Target: the bacterial UPF0235 protein GGD90_000738.

Target sequence: MAEWLDAVAGGCLLTLHIQPGAKKSEVVGVHGDALKIRLAAPPVDGRANEALIAFLATRLGLPKSALTLKSGQSSRRKRIEVSGAPADAESRLLGG

Starting binder: SEEEELFERLLEIASRRAESYASRLAAEHEVEGFEEYAEDREEEFVAAFRESGKVSDVYYYLEDMPEIYEDMVEEYQEELEEAAQQ

Folding the sequences together gives this model.
Amino acid sequence: MAEWLDAVAGGCLLTLHIQPGAKKSEVVGVHGDALKIRLAAPPVDGRANEALIAFLATRLGLPKSALTLKSGQSSRRKRIEVSGAPADAESRLLGG
Amino acid sequence: SEEEELFERLLEIASRRAESYASRLAAEHEVEGFEEYAEDREEEFVAAFRESGKVSDVYYYLEDMPEIYEDMVEEYQEELEEAAQQ
Repeated sequence: MAEWLDAVAGGCLLTLHIQPGAKKSEVVGVHGDALKIRLAAPPVDGRANEALIAFLATRLGLPKSALTLKSGQSSRRKRIEVSGAPADAESRLLGG
Repeated sequence: SEEEELFERLLEIASRRAESYASRLAAEHEVEGFEEYAEDREEEFVAAFRESGKVSDVYYYLEDMPEIYEDMVEEYQEELEEAAQQ
């Protein structure tokens, strides 16, 4: 059971460490109790949050509306609730 | 205005610190080309800050700058390794 992925009713809650300003968006790996993700977006709150939602939606095969930023709007540490998360969400995020 | 003056002063401080950080990291990691890589990336950040116009975005960038640039040099090294393997 990954520390960065918690089961919740109807989906999961992701604990993430976000690094904006990257050339491309990619999962870096486990970073403490979070999953570190580089984002191809400038370090501006709205731009980084939008890029994060889009990246996760694509990796999980879900519409953007299934993902909700629960905390960390202006923080590198963010929590995202995923409605209808697939059973293989962990491997999709960790796999290349 | 006073807000525009503060914004521009924060951007100037950020640009100087970013340049200093990039120089130090390039030397510590012994990587050629990182200073130019970082400068190009910083120009993109500045354009985004100007589009946003929010002092708070520049302020948080300054607070996060060590990690942003430390991750940036790691990213650059990974790109050099990938290019060498093609």

All structures and binding effects described here are computed predictions, not measurements.

## Trial 1: F45M/E63D

F45M/E63D underperforms the starting design in silico. The binder's F45, on helix 2, lies against target loop residues G21, P42 and P43, whereas methionine reaches only P43. Position 63 makes no lasting contact with either side chain. New contacts appear elsewhere, including hydrogen bonds to target Q19 and D45. The narrower coverage of the loops may contribute to the result, but the two swaps are not separated.

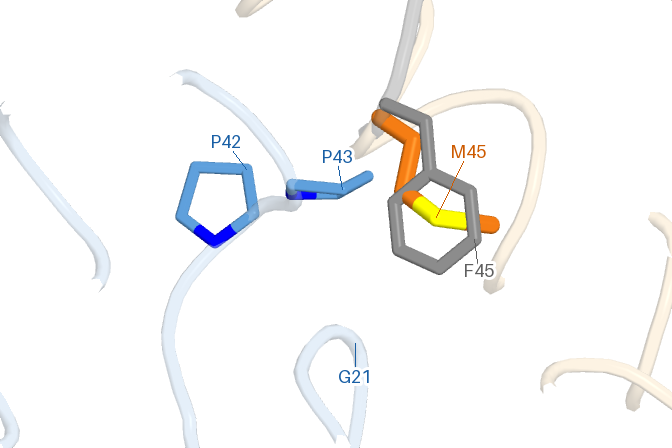
F45M beside target G21, P42 and P43, with the old side chain in gray, the new one in orange and target residues in blue. Dashes in these pictures mark polar contacts in a single prediction; only those that persist from model to model count as bonds in the text.

## Trial 2: F45Y/E78D

With F45Y/E78D, the binder underperforms in silico. Tyrosine adds a hydrogen bond to the backbone of target G21 but gives up P42. On helix 3, the shorter D78 loses the salt bridge to target R38, although it also avoids the like charge of target E26. Either lost contact could outweigh these gains.

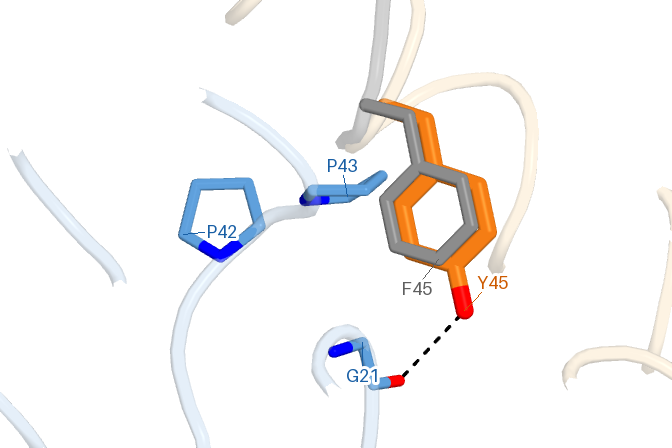
F45Y with target G21, P42 and P43.

## Trial 3: D57Y/E75D

D57Y/E75D underperforms by a wide margin in silico, and the binder cannot be placed reliably on the target. In the running best, D57 rests against target V44, while E75 lies along target A22 and K23 and hydrogen-bonds to the K23 backbone. Tyrosine may be too bulky at 57, or aspartate too short at 75 to reach that backbone.

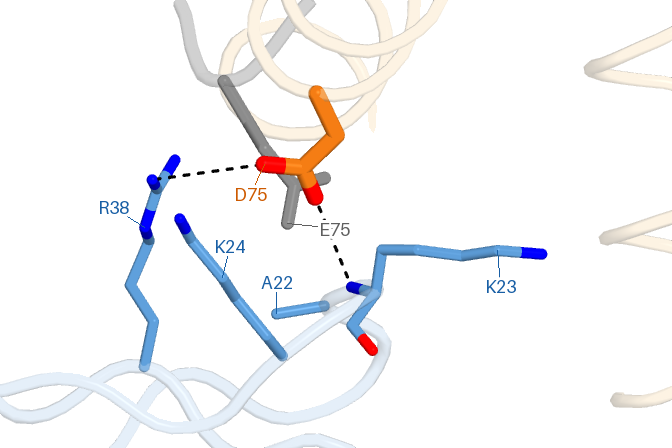
E75D near target A22, K23, K24 and R38.

## Trial 4: Y61A

The single swap Y61A underperforms in silico. The binder's Y61, on helix 3, sits against target P43, which alanine only grazes. Aromatic rings pack well on proline, so the loss of that surface is the likely cost. A new hydrogen bond from binder R41 to target A22 and a salt bridge from binder E74 to target R38 do not make up for it.

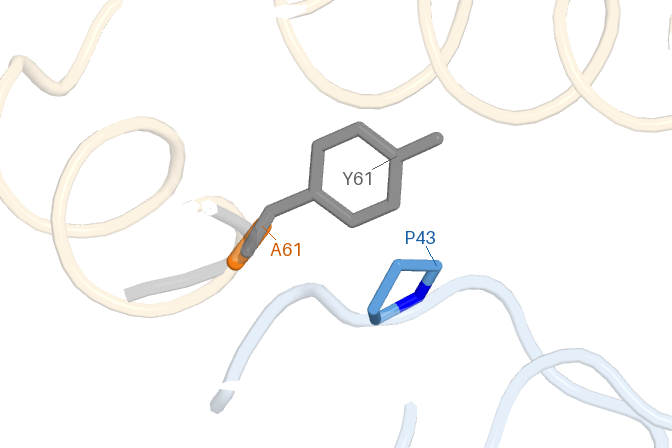
Y61A next to target P43.

## Trial 5: S52Y/D64Y

In silico, S52Y/D64Y greatly underperforms the running best. Binder S52 only brushes target V44; Y52 leans on target R47, whose salt bridge to binder E51 disappears. Y64 still touches target R76 but cannot pair with its charge as D64 does. The large rings may fit poorly beside these arginines, though neither can be blamed alone.

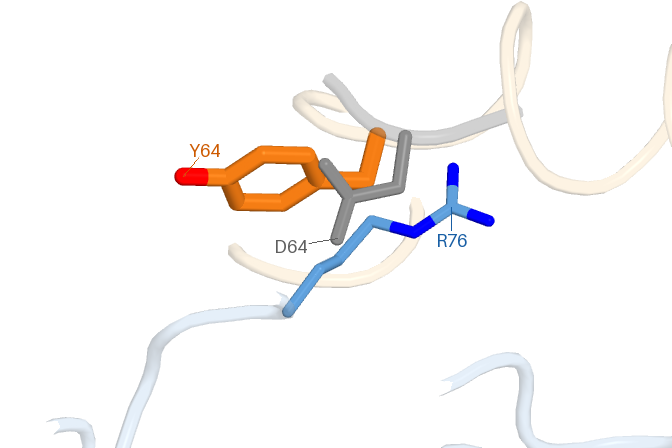
D64Y beside target R76.

## Trial 6: F45Y/E67L

The pair F45Y/E67L underperforms in silico. Y45 again trades contact with target P42 for a hydrogen bond to the G21 backbone. Leucine at 67 stays against target R76 but lacks the carboxylate that forms a salt bridge with it and a hydrogen bond with target H17. Nonpolar contact may be a poor substitute there, although F45Y could also account for the result.

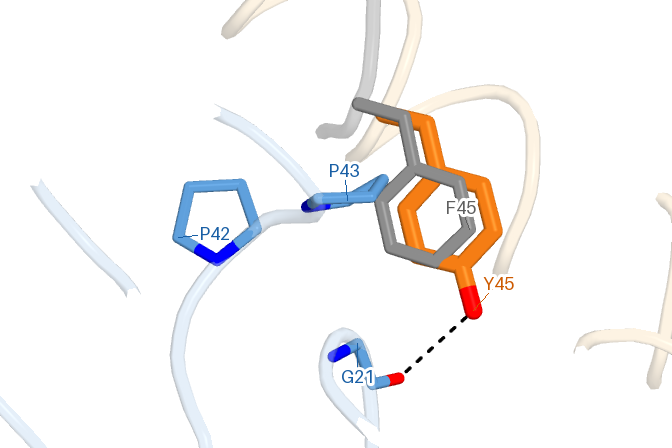
F45Y and target residues G21, P42 and P43.

## Trial 7: F49Y/E78Y

F49Y/E78Y underperforms heavily in silico, giving no trustworthy model of the complex. The binder's F49 covers target P43 and V44, a nonpolar patch where an added hydroxyl could be hard to bury. E78Y also removes the charge that pairs with target R38. Both explanations rest on the old contacts alone.

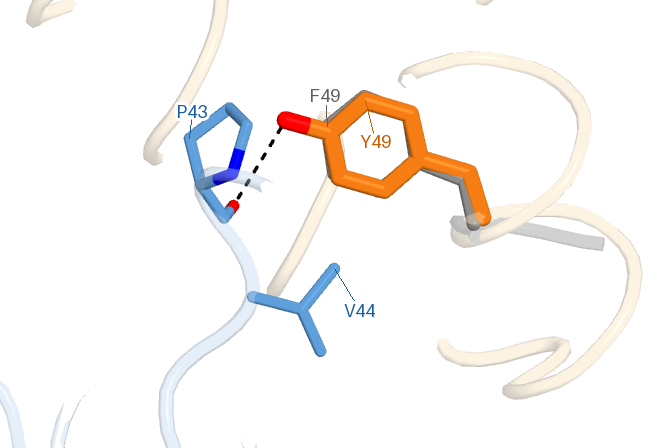
F49Y by target P43 and V44.

## Trial 8: R41W/E78D

A binder carrying R41W/E78D underperforms severely in silico, and its position on the target is uncertain. Binder R41 hydrogen-bonds to the backbone of target G21 and runs along A22 and K23, an arrangement a rigid tryptophan is unlikely to copy. E78D may again cost the salt bridge to target R38.

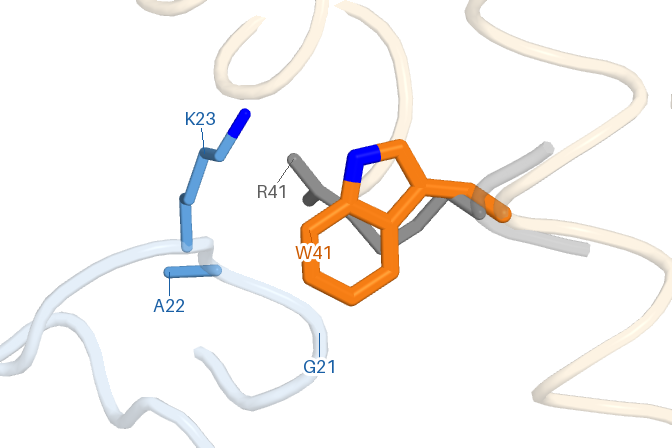
R41W alongside target G21, A22 and K23.

## Trial 9: V31L/D71N

V31L/D71N outperforms the starting design in silico and becomes the running best. Position 31 is in a binder loop, where neither side chain steadily meets the target. N71 remains against target R38 but loses the contact with Q19 and the salt bridges to K36 and R38 that D71 makes.

Elsewhere, binder D57 gains a hydrogen bond to the backbone of target D45, and binder E67 leaves target R76 and gains a backbone hydrogen bond with Q19. Binder E75 loses touch with target A22. Helix 3 may be settling more favorably, but these mixed changes do not clearly explain the gain.

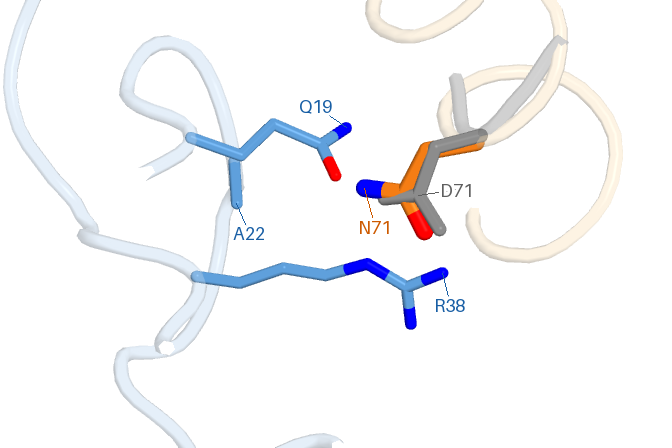
D71N with target Q19, A22 and R38, the old binder laid onto the new pose.

## Trial 10: K54L

K54L performs about level with the running best in silico and is not kept. Neither lysine nor leucine at this binder loop position holds a contact with the target, which fits the lack of effect.

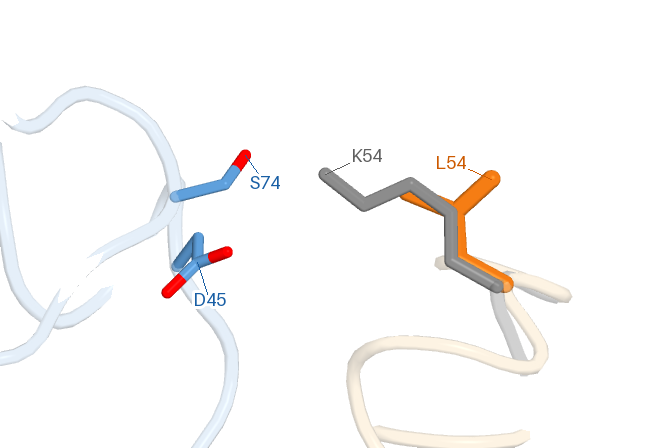
K54L shown with target D45 and S74.

## Trial 11: F49L/Y60W

In silico, F49L/Y60W outperforms the running best, and both swaps carry forward. Binder Y60 touches only target S74. W60 reaches a much broader surface formed by target I18, P20, P43, V44, D45, A48 and R76. The smaller L49 keeps target V44 and releases P43, while binder S52 and I68 gain packing against V44 and P20, respectively. Burying a ring in this largely nonpolar site plausibly drives the gain, but leucine may help make room.

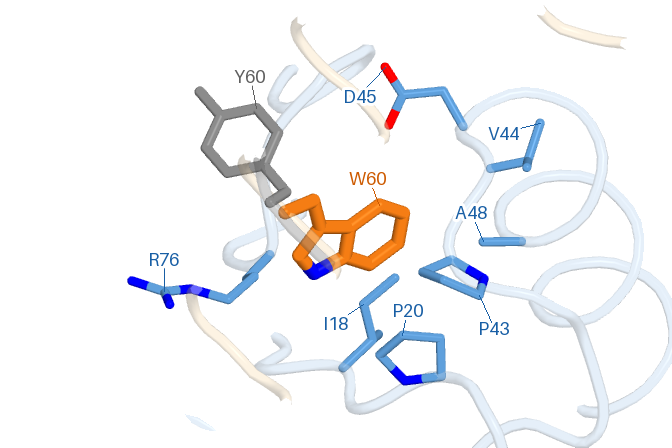
Y60W among target I18, P20, P43, V44, D45, A48 and R76.

## Trial 12: F45L/L49Y/Y61E

F45L/L49Y/Y61E greatly underperforms in silico, with no dependable binding arrangement. The swaps all alter binder residues that cover the target's P42–V44 loop. Positions 45 and 61 lose their rings, and a charge and a hydroxyl arrive at 61 and 49, which probably suits this nonpolar surface poorly.

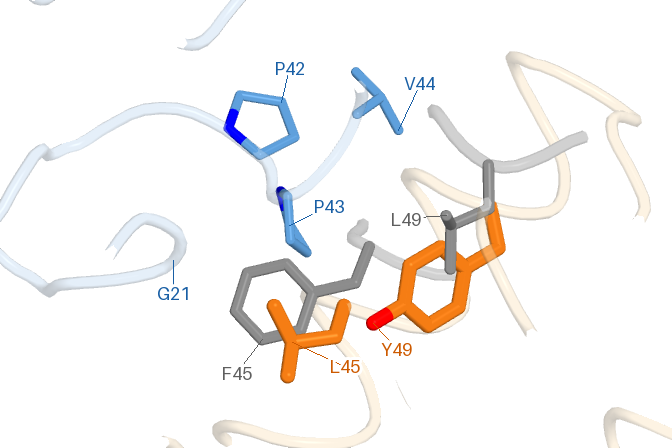
F45L and L49Y with target G21, P42, P43 and V44.

## Trial 13: S52M/D64V/E67N

S52M/D64V/E67N underperforms by a large margin in silico and leaves the complex unresolved. In the running best, S52 touches target V44, D64 pairs with target R76, and E67 bonds with target Q19 and K36. Methionine adds bulk, valine is a poor helix former, and asparagine has neither the reach nor the charge of glutamate. Any of these could matter.

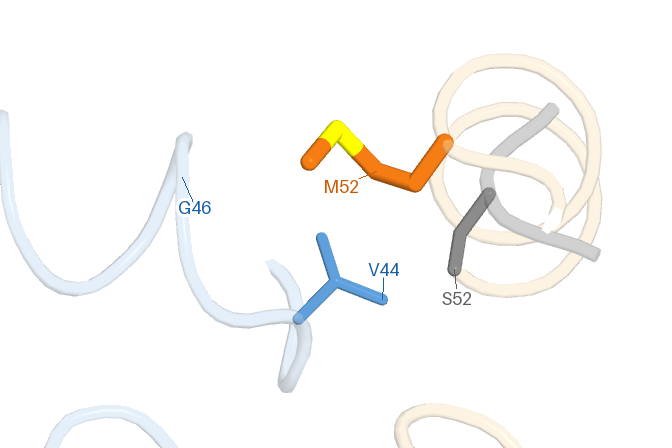
S52M near target V44 and G46.

## Trial 14: R41G/A48S/I68R

The combination R41G/A48S/I68R underperforms sharply in silico, and no reliable placement emerges. Glycine removes the side chain that bonds to target G21 and may loosen helix 2. Binder A48 and I68 rest on target P42 and P20, respectively, so the other swaps would put polar or charged groups against proline rings.

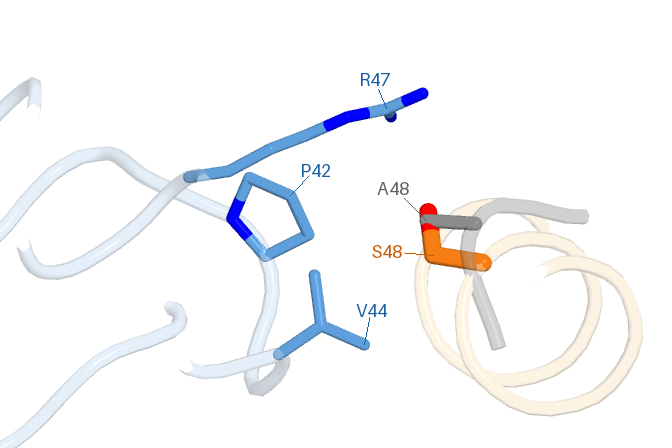
Binder swap A48S beside target P42, V44 and R47.

## Trial 15: D57R/D64Q/E75Y

With D57R/D64Q/E75Y, the design underperforms badly in silico, and its new contacts cannot be assigned. The swaps put at risk the hydrogen bonds from binder D57 and E75 to the backbones of target D45 and K23, and remove a charge paired with target R76. Arginine at 57 might seem a better neighbor for the acidic D45, but it cannot accept a hydrogen bond as aspartate can.

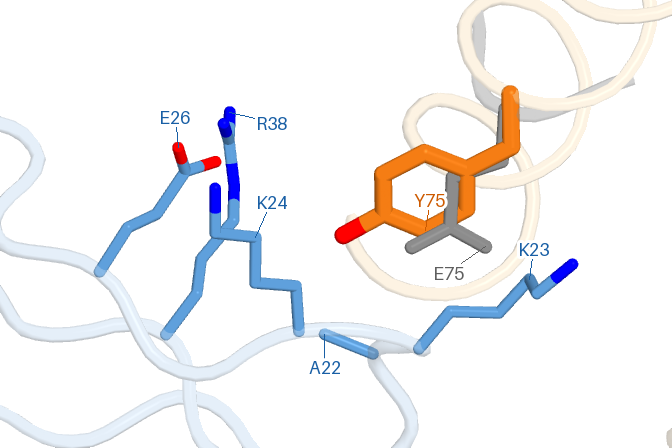
E75Y with target A22, K23, K24, E26 and R38, the variant laid onto the earlier design's pose.

## Trial 16: E63Q/D64N

E63Q/D64N strongly underperforms in silico and yields no convincing docked structure. Binder E63 and D64 both form salt bridges with target R76, and the amides keep roughly their shapes while removing their charges. This suggests that R76 needs an acidic partner here, without showing that both acids are required.

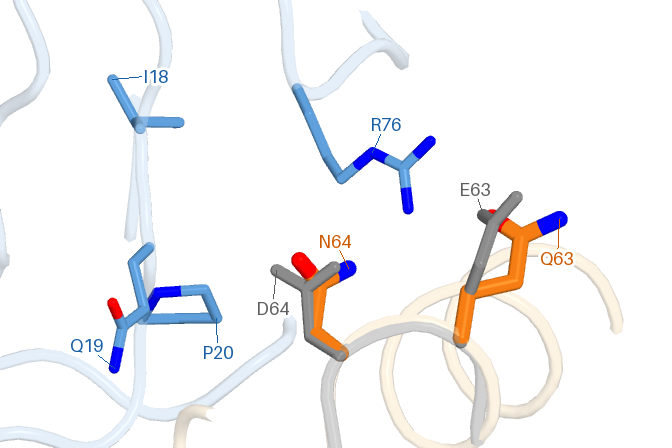
D64N and E63Q near target I18, Q19, P20 and R76, the variant laid onto the earlier design's pose.

## Trial 17: D64A

On its own, D64A outperforms the running best in silico and is kept. Alanine gives up the salt bridge to target R76 and settles against target P20. Binder W60 gains contact with target S74 and S75, and binder E67 hydrogen-bonds to target H17. A small, helix-favoring side chain seems to permit a closer fit that is worth more than the charge pair. Unlike in trial 16, binder E63 remains acidic, although it now only skims R76.

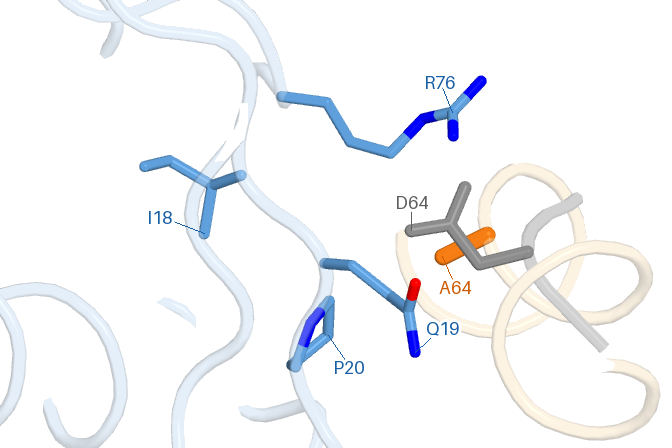
D64A with target I18, Q19, P20 and R76.

## Trial 18: E2A/W60F/E63D

E2A/W60F/E63D outperforms in silico, and all three swaps join the running best. F60 occupies the same site as W60, losing a hydrogen bond to the backbone of target S75 but adding contact with I18. D63 forms a salt bridge and a backbone hydrogen bond with target R76, which E63 hardly reaches. Binder A64 now also meets R76, while binder S52 leaves target V44. Position 2, on helix 1, has no stable target contact either way, so the helix 3 swaps are the likelier contributors, though neither is isolated.

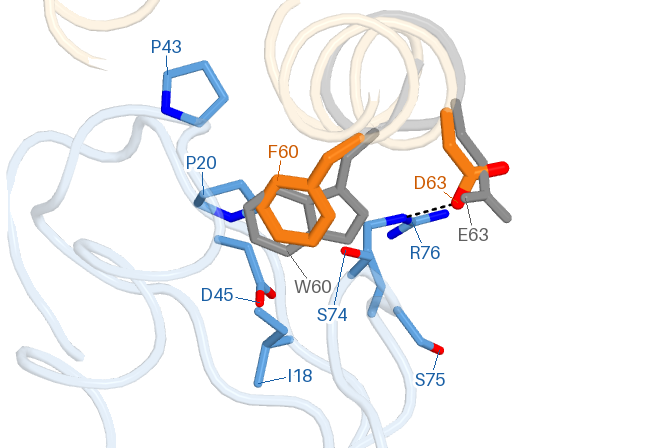
W60F and E63D among target I18, P20, P43, D45, S74, S75 and R76.

## Trial 19: E43R/F45M

E43R/F45M roughly matches the running best in silico and is not carried forward. Binder position 43 makes no persistent contact before or after. M45 again keeps target P43 and loses G21 and P42, but here binder L49 picks up P43 and binder S52 regains V44. That packing may compensate, suggesting that the cost of methionine depends on its neighbors.

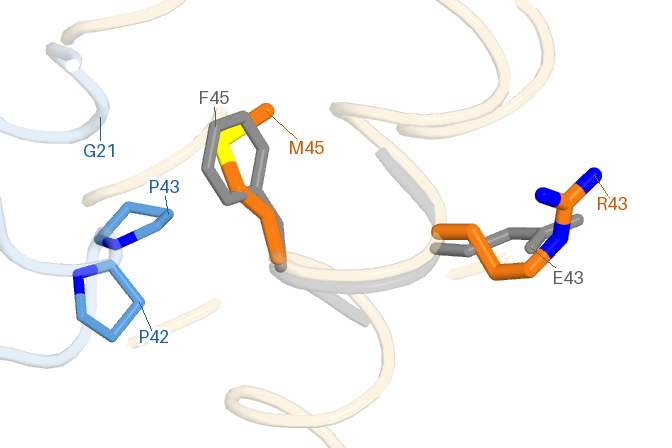
F45M and E43R with target G21, P42 and P43.

## The final design

The overall best comes from trial 18 and far outperforms the start in silico, with a confidently predicted interface. Relative to the start, it carries E2A/V31L/F49L/Y60F/E63D/D64A/D71N.

Final binder: SAEEELFERLLEIASRRAESYASRLAAEHELEGFEEYAEDREEEFVAALRESGKVSDVYFYLDAMPEIYENMVEEYQEELEEAAQQ

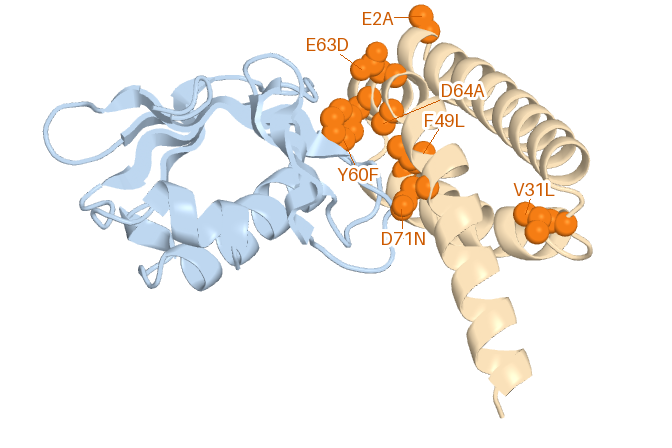
The whole final complex, with the target in pale blue, the binder in pale orange and side chains that differ from the start as orange spheres.

## What this target wants from a binder

The predictions favor a nonpolar center on binder helices 2 and 3, covering target P20 and the P42–V44 loop. Phenylalanine or tryptophan at binder position 60 makes the broadest contact. Around it sit an aromatic ring at 61, a small alanine at 64, and the nonpolar F45, A48, L49 and I68. Single swaps support the choices at 61 and 64; the rest are inferred from combinations.

At the rim, the favored design offers target R76 an acid at 63. It keeps binder R41, D57, E67 and E75, whose hydrogen bonds reach target G21, D45, H17 and Q19, and K23, respectively. A neutral asparagine at 71 is enough beside target R38.

The predictions disfavor trimming Y61 to alanine and neutralizing both 63 and 64 as amides. They also disfavor combinations that add polar groups over the target's prolines, put bulky residues at 52 and 64, or replace the rim residues that bond to the target's backbone.